Mutating a minibinder against an ALF repeat protein

The target is an ALF repeat-containing protein from Streptomyces, possibly a single domain of it: MLAVLADKNSGEIVREAARKALDGTPEDMRRFLDHGLSVARLTDDRLRASRLASAGGPTVKEMAREALRGSEEDLRRFLDEGQHFARLTDYRISVTRIGGAGGPEAKAKVKAGANAGKK

The starting minibinder: SRKELKKIGLSKKEQKMYELYKKKQNGEEVEEEEPTEEEQYDFIESLLKKLRKVASSSIVSQFEDAWDNMDAEEFLFVFAEDLVKLILLFSN

In silico complex, binder last:
Amino acid sequence: MLAVLADKNSGEIVREAARKALDGTPEDMRRFLDHGLSVARLTDDRLRASRLASAGGPTVKEMAREALRGSEEDLRRFLDEGQHFARLTDYRISVTRIGGAGGPEAKAKVKAGANAGKK
Amino acid sequence: SRKELKKIGLSKKEQKMYELYKKKQNGEEVEEEEPTEEEQYDFIESLLKKLRKVASSSIVSQFEDAWDNMDAEEFLFVFAEDLVKLILLFSN
């Protein structure tokens, strides 16, 4: 439990779930270590990839979206290795460009979710 | 499980949508009729509302930011199972 909280690479969902388990019973902590940690970690990884798909250059966006459609192994490989390759590719594209096009498309969205906001 | 899904307040319709997207994410072939965009939006809103009751606003904001950058089908494909599992995780 303390090692999970001390790990700087842990995402926000992992840390919040770990603190909730730490405030619980020993059974709560065991359930977290056996099951909840993997759920929280995968979710943090998907959110991390989603941010790259939103904010990245064209290669980063494409590869992040592919990773989000793939297996857990595909996602891990992208986060550990592929994103760096994609960033370098986008940097090279950016350095060689004269006059730019592109940029992310924004979606309209209502703050509390989709009830009225996506039309 | 169905019992856990009912415990966190998913309607029968929402349980069917959860199972649909769980199958899609696992690469399983689905025979069910595709939900309408309105049904997808309603499900997303329901999941985020439930998550807000049990998780910090910072965590919910991360999902809202992701939602800003995906259509409803993409968001549910990627996150529907995660959201249900997190709601279960944080509810206890």

All structures and binding effects here are computed estimates that experiments would need to confirm.

The first step combines E64R and D82L. The binder's E64, in helix 4, has no steady target contact, while D82, in helix 5, rests against the target's T43 and forms a salt bridge with R46. The way I see it, the pair is a large predicted loss for binding. No reliable pose emerges. Leucine cannot pair with arginine's positive charge, a plausible cause, though E64R may contribute.

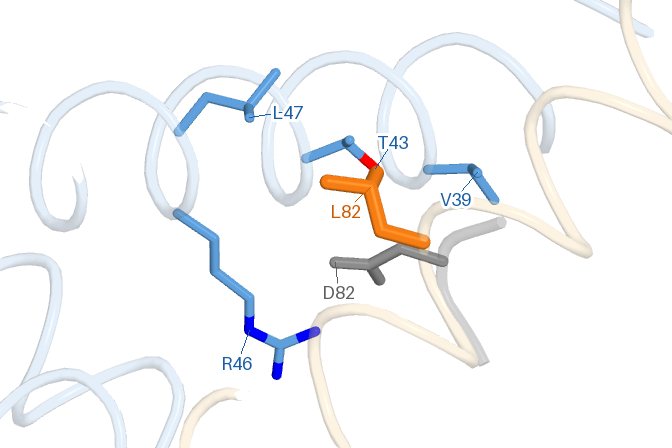
D82L laid onto the baseline pose near target T43 and R46, with the old side chain gray, the new one orange and target residues blue. In every panel, a dashed line is a polar contact in that particular model; a bond that most other predictions lack is treated as absent in the text.

Next come V78Y and F90A, both in helix 5. V78 touches the target's R46 and L68. F90 lies against target I13, E16 and A17, and its backbone hydrogen-bonds to K20. Under this variant, interaction is predicted to be strongly disfavoured. Its placement is uncertain, but alanine may leave a gap where the ring was, or tyrosine may crowd its neighbours.

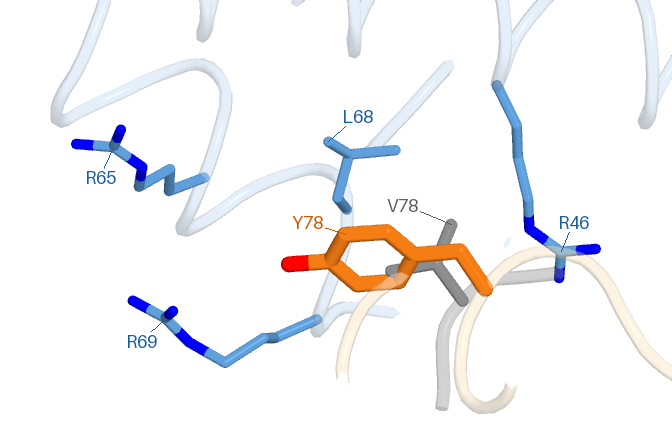
V78Y with target R46, R65, L68 and R69.

F79E and D82Q alter the middle of helix 5, where F79 covers target R46, L47 and S50 and D82 holds the salt bridge. They may render the binder less potent than the baseline, by prediction. E79 hydrogen-bonds to the target's S50, while Q82 hydrogen-bonds to T43 and touches L42 and R46. These bonds apparently do not repay the loss of an aromatic surface and a charge pair.

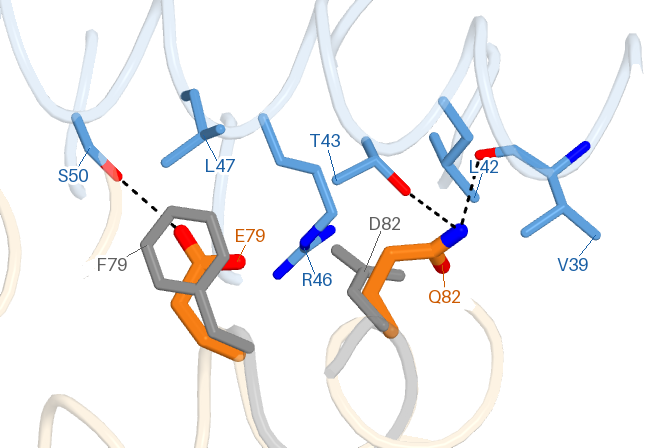
D82Q and F79E with target T43, R46, L47 and S50.

The following step pairs D82F with F90D, replacing the acid beside target R46 and the ring over target I13 and A17. Introduced into the binder, they give a predicted affinity that is severely compromised. The complex has no dependable pose. The swap likely mismatches both sites, leaving arginine without its partner and putting a negative charge near the target's E16.

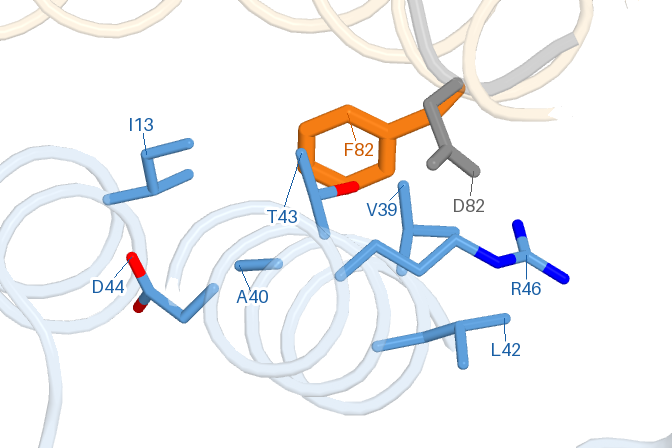
D82F laid onto the baseline pose near target V39, T43 and R46.

V78I and L89I follow. V78 sits on target R46 and L68, and L89, near the end of helix 5, on target G36. I read the prediction as a non-event for binding, so the baseline stays. I78 keeps valine's partners, and I89 reaches target V39 as well as G36. Similar hydrophobic side chains seem to do much the same job here.

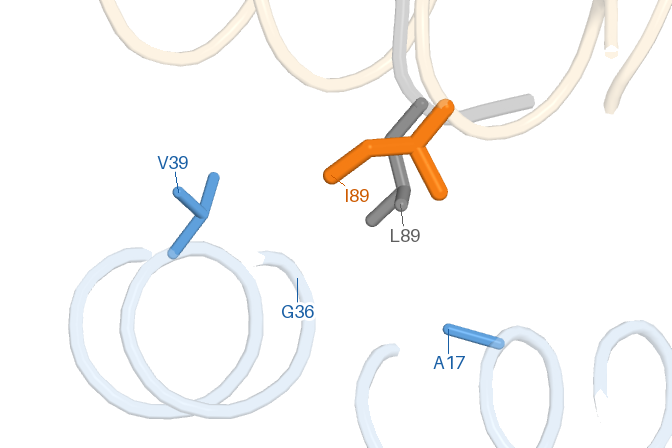
L89I with target A17, G36 and V39.

F79R and F90Y replace the rings over target L47 and I13, respectively. Under this variant, modelled interaction is disfavoured. R79 brings its positive charge close to the target's R46, while Y90 hydrogen-bonds to the backbone of I13 and lies against E16, A17 and K20. The pose shifts, and the binder's N69 leaves target S54. Charge repulsion is a reasonable suspect, although the tyrosine is not cleared.

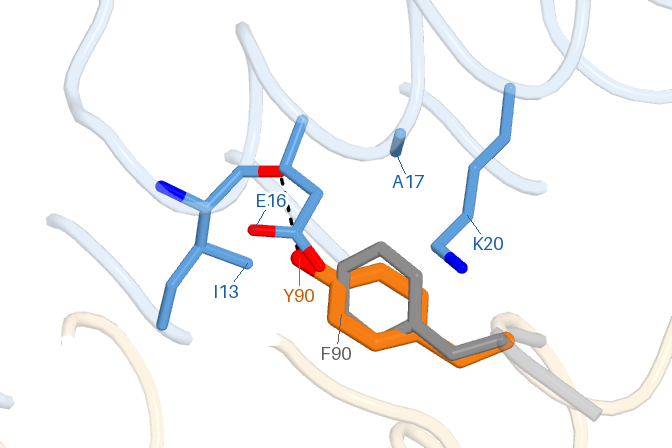
F90Y with target I13, E16, A17 and K20.

Then come F63Y and F90R. F63, in helix 4, nestles against target I13, T43 and L47, sharing I13 with F90. The predictions suggest these may render the binder far less potent. No convincing pose is found. Both mutations add polar groups around the same isoleucine, where burying them could be costly.

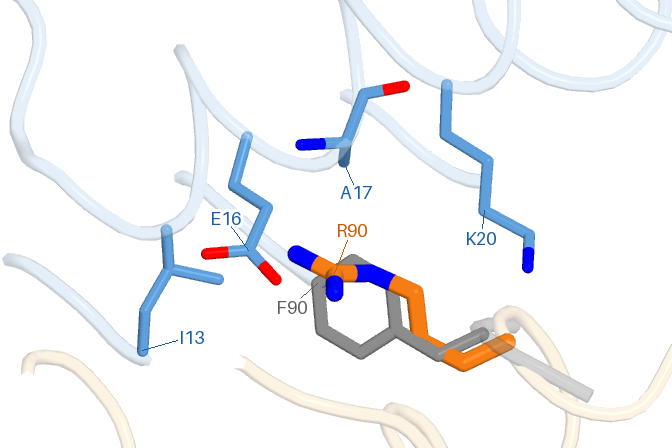
F90R laid onto the baseline pose near target I13, E16, A17 and K20.

E64I changes a residue with no steady contact, and F79L changes the ring on target R46, L47 and S50. Together they give a computed affinity that is compromised. Neither new side chain holds onto the target, and the pose shifts. Leucine preserves hydrophobicity, so the ring's size and shape may matter too.

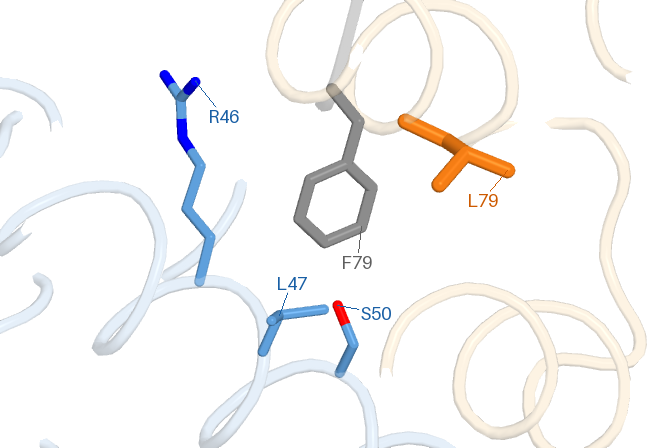
F79L with target R46, L47 and S50.

The next mutations are Q25Y and I59K. Q25, in helix 2, only grazes target R46, while I59, in helix 4, fits against target E12, I13 and E16. As I see it, this is a large predicted loss. The binder has no trustworthy placement. Lysine might seem suited to the glutamates, but it probably covers I13 poorly. The tyrosine's share is unknown.

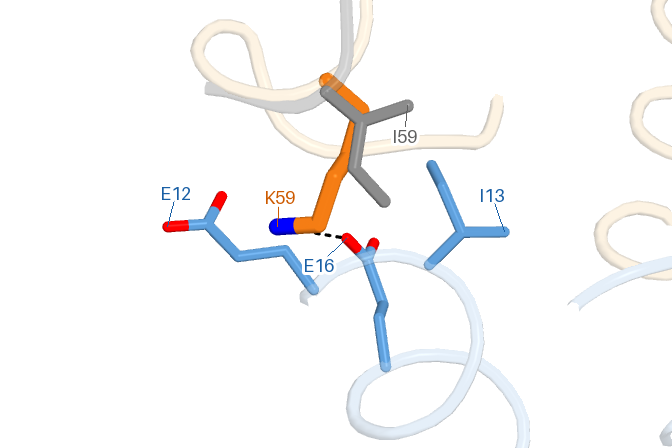
I59K with target E12, I13 and E16.

F43M changes a helix 3 residue without steady target contact, and V78L changes the valine on target R46 and L68. Under this variant, interaction is predicted to be favoured, and it becomes the baseline. M43 also makes no steady contact, L78 touches only target L68, and the binder's F79 loses target S50. The contacts do not explain the gain, and neither mutation can claim it alone.

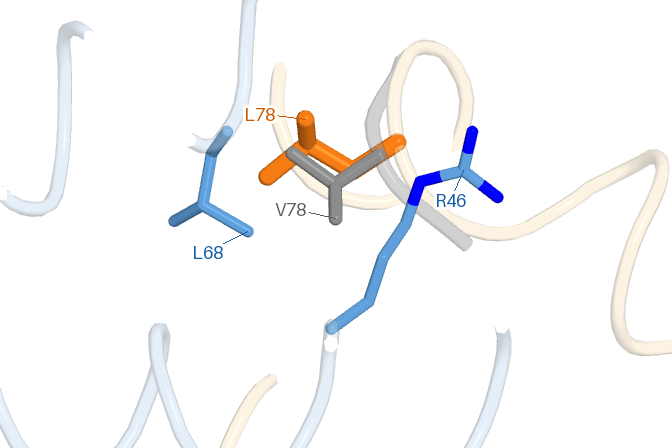
V78L with target R46 and L68.

On that baseline, E64A replaces the noncontacting glutamate and L78A trims the leucine on target L68. They may leave the binder about equally potent in prediction, and are not kept. A64 stays clear of the target, and A78 just brushes its R46. Side-chain contact with target L68 therefore looks dispensable.

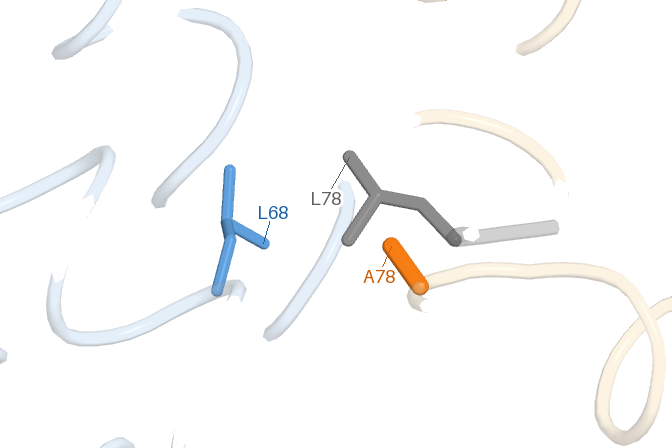
L78A with target L68.

R52E reverses a charge in helix 3 that has no steady target partner, and L89P replaces the leucine on target G36. Introduced together, they give a severely compromised predicted affinity. The pose becomes unreliable. Proline lacks the backbone hydrogen a helix needs and may disturb the neighbouring F90, though the charge reversal could also matter.

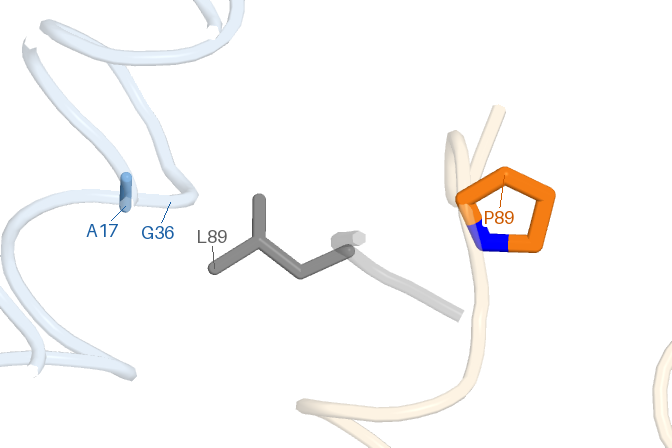
L89P laid onto the baseline pose near target A17 and G36.

Q62P and E64T both fall in helix 4. Q62 hydrogen-bonds to target E12 and R51 and touches L47, while E64 has no steady partner. To me, the computed result is a loss for binding. P62 keeps only the L47 contact, T64 adds none, and the binder's S58 loses its bond to target E12. Missing hydrogen bonds and a strained helix are likely reasons.

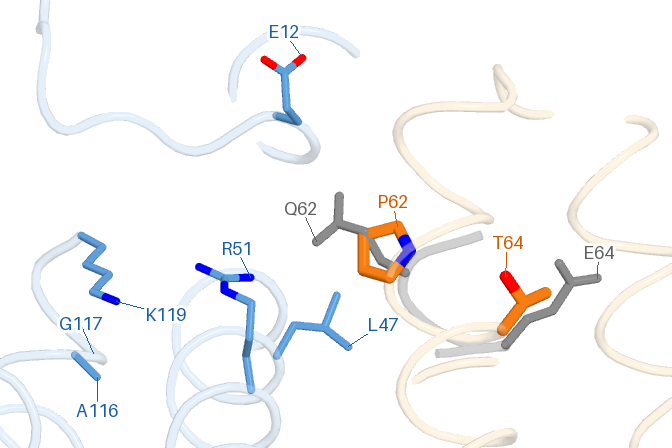
Q62P and E64T with target residues including E12, L47 and R51.

Q25R and Y41E come next. Q25 skims target R46, and Y41, in helix 3, has no steady contact in this baseline. Under this variant, modelled interaction is favoured, and both mutations are carried forward. R25 leans on target R69 and hydrogen-bonds to the backbone of L68, R69 and G70, while the binder's E74 gains a salt bridge with that R69. E41 makes no steady contact. Arginine suits backbone oxygens exposed at a helix end, which may outweigh its proximity to the positive target R46, though Y41E could contribute.

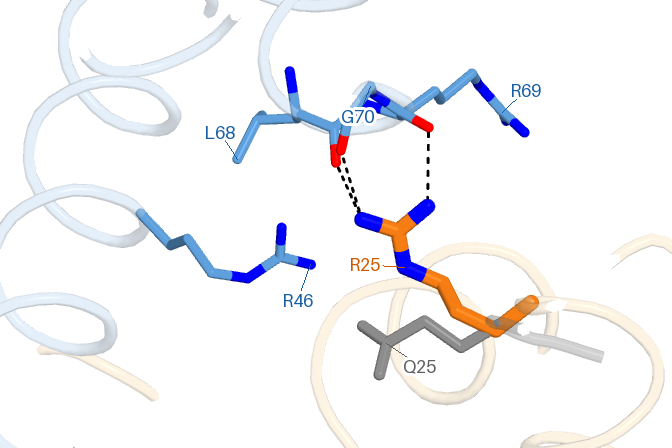
Q25R with target R46, L68, R69 and G70.

F77I and F79V replace helix 5 rings that rest on target R69 and on target R46 and L47, respectively. They may render the binder less potent, according to the prediction. I77 hardly reaches the target's R69, V79 only grazes its S50, and the binder's R25 loses much of its hold. The smaller side chains probably cannot span the gap.

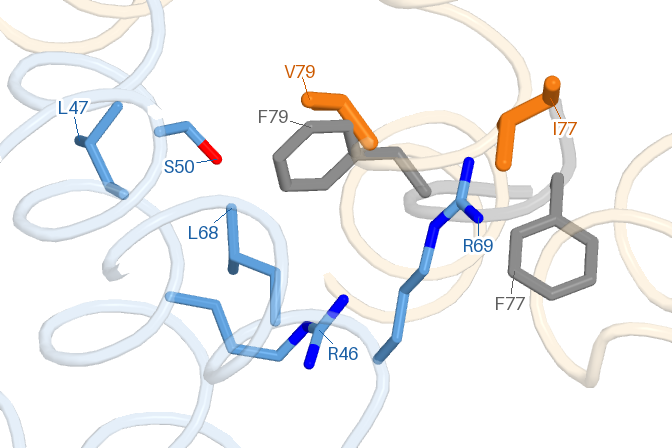
F79V and F77I with target R46, L47, S50 and R69.

R25G and E74S remove the arginine that grips the target's backbone from L68 to G70 and the helix 5 glutamate paired with target R69. They give a predicted affinity that is compromised. Neither replacement makes steady contact. This supports a role for that polar cluster without separating its members.

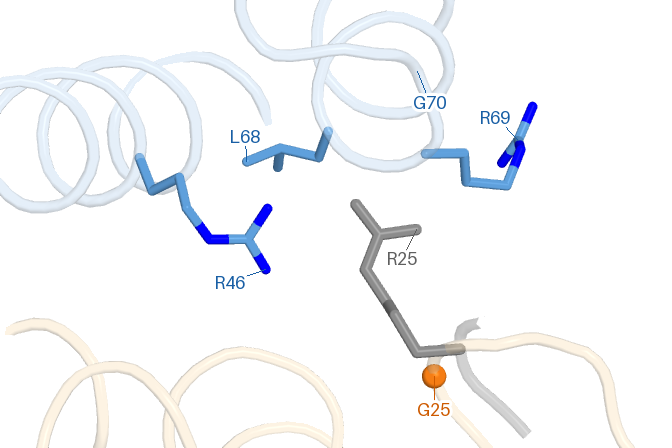
R25G with target R46, L68, R69 and G70.

The best design carries Q25R, Y41E, F43M and V78L. It has a confidently modelled interface and is predicted to bind far better than the start: SRKELKKIGLSKKEQKMYELYKKKRNGEEVEEEEPTEEEQEDMIESLLKKLRKVASSSIVSQFEDAWDNMDAEEFLFLFAEDLVKLILLFSN

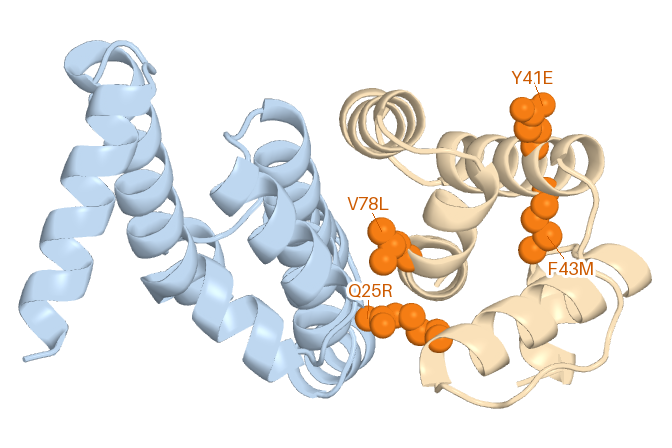
The final complex, with the target pale blue, the binder pale orange and side chains that differ from the start as orange spheres.

For this target, the predictions favour an interface carried by the binder's helices 4 and 5, with the caveat that every mutation was tested in a pair. They favour hydrophobic I59, F63, L86 and F90 over the target's I13, T43 and L47, and aromatic rings at binder positions 77 and 79 against target R69 and R46. Binder position 78 accepts several aliphatic side chains, and 89 takes leucine or isoleucine.

Among polar residues, they favour the binder's D82 and E74 opposite target R46 and R69, Q62 between target E12 and R51, and R25 reaching the backbone around target G70. The binder's S56, S58 and N69 also supply hydrogen bonds but were never varied. They argue against charges at binder positions 59, 79 and 90, shrinking the contacting rings, removing the acid at 82, and prolines in the binding helices.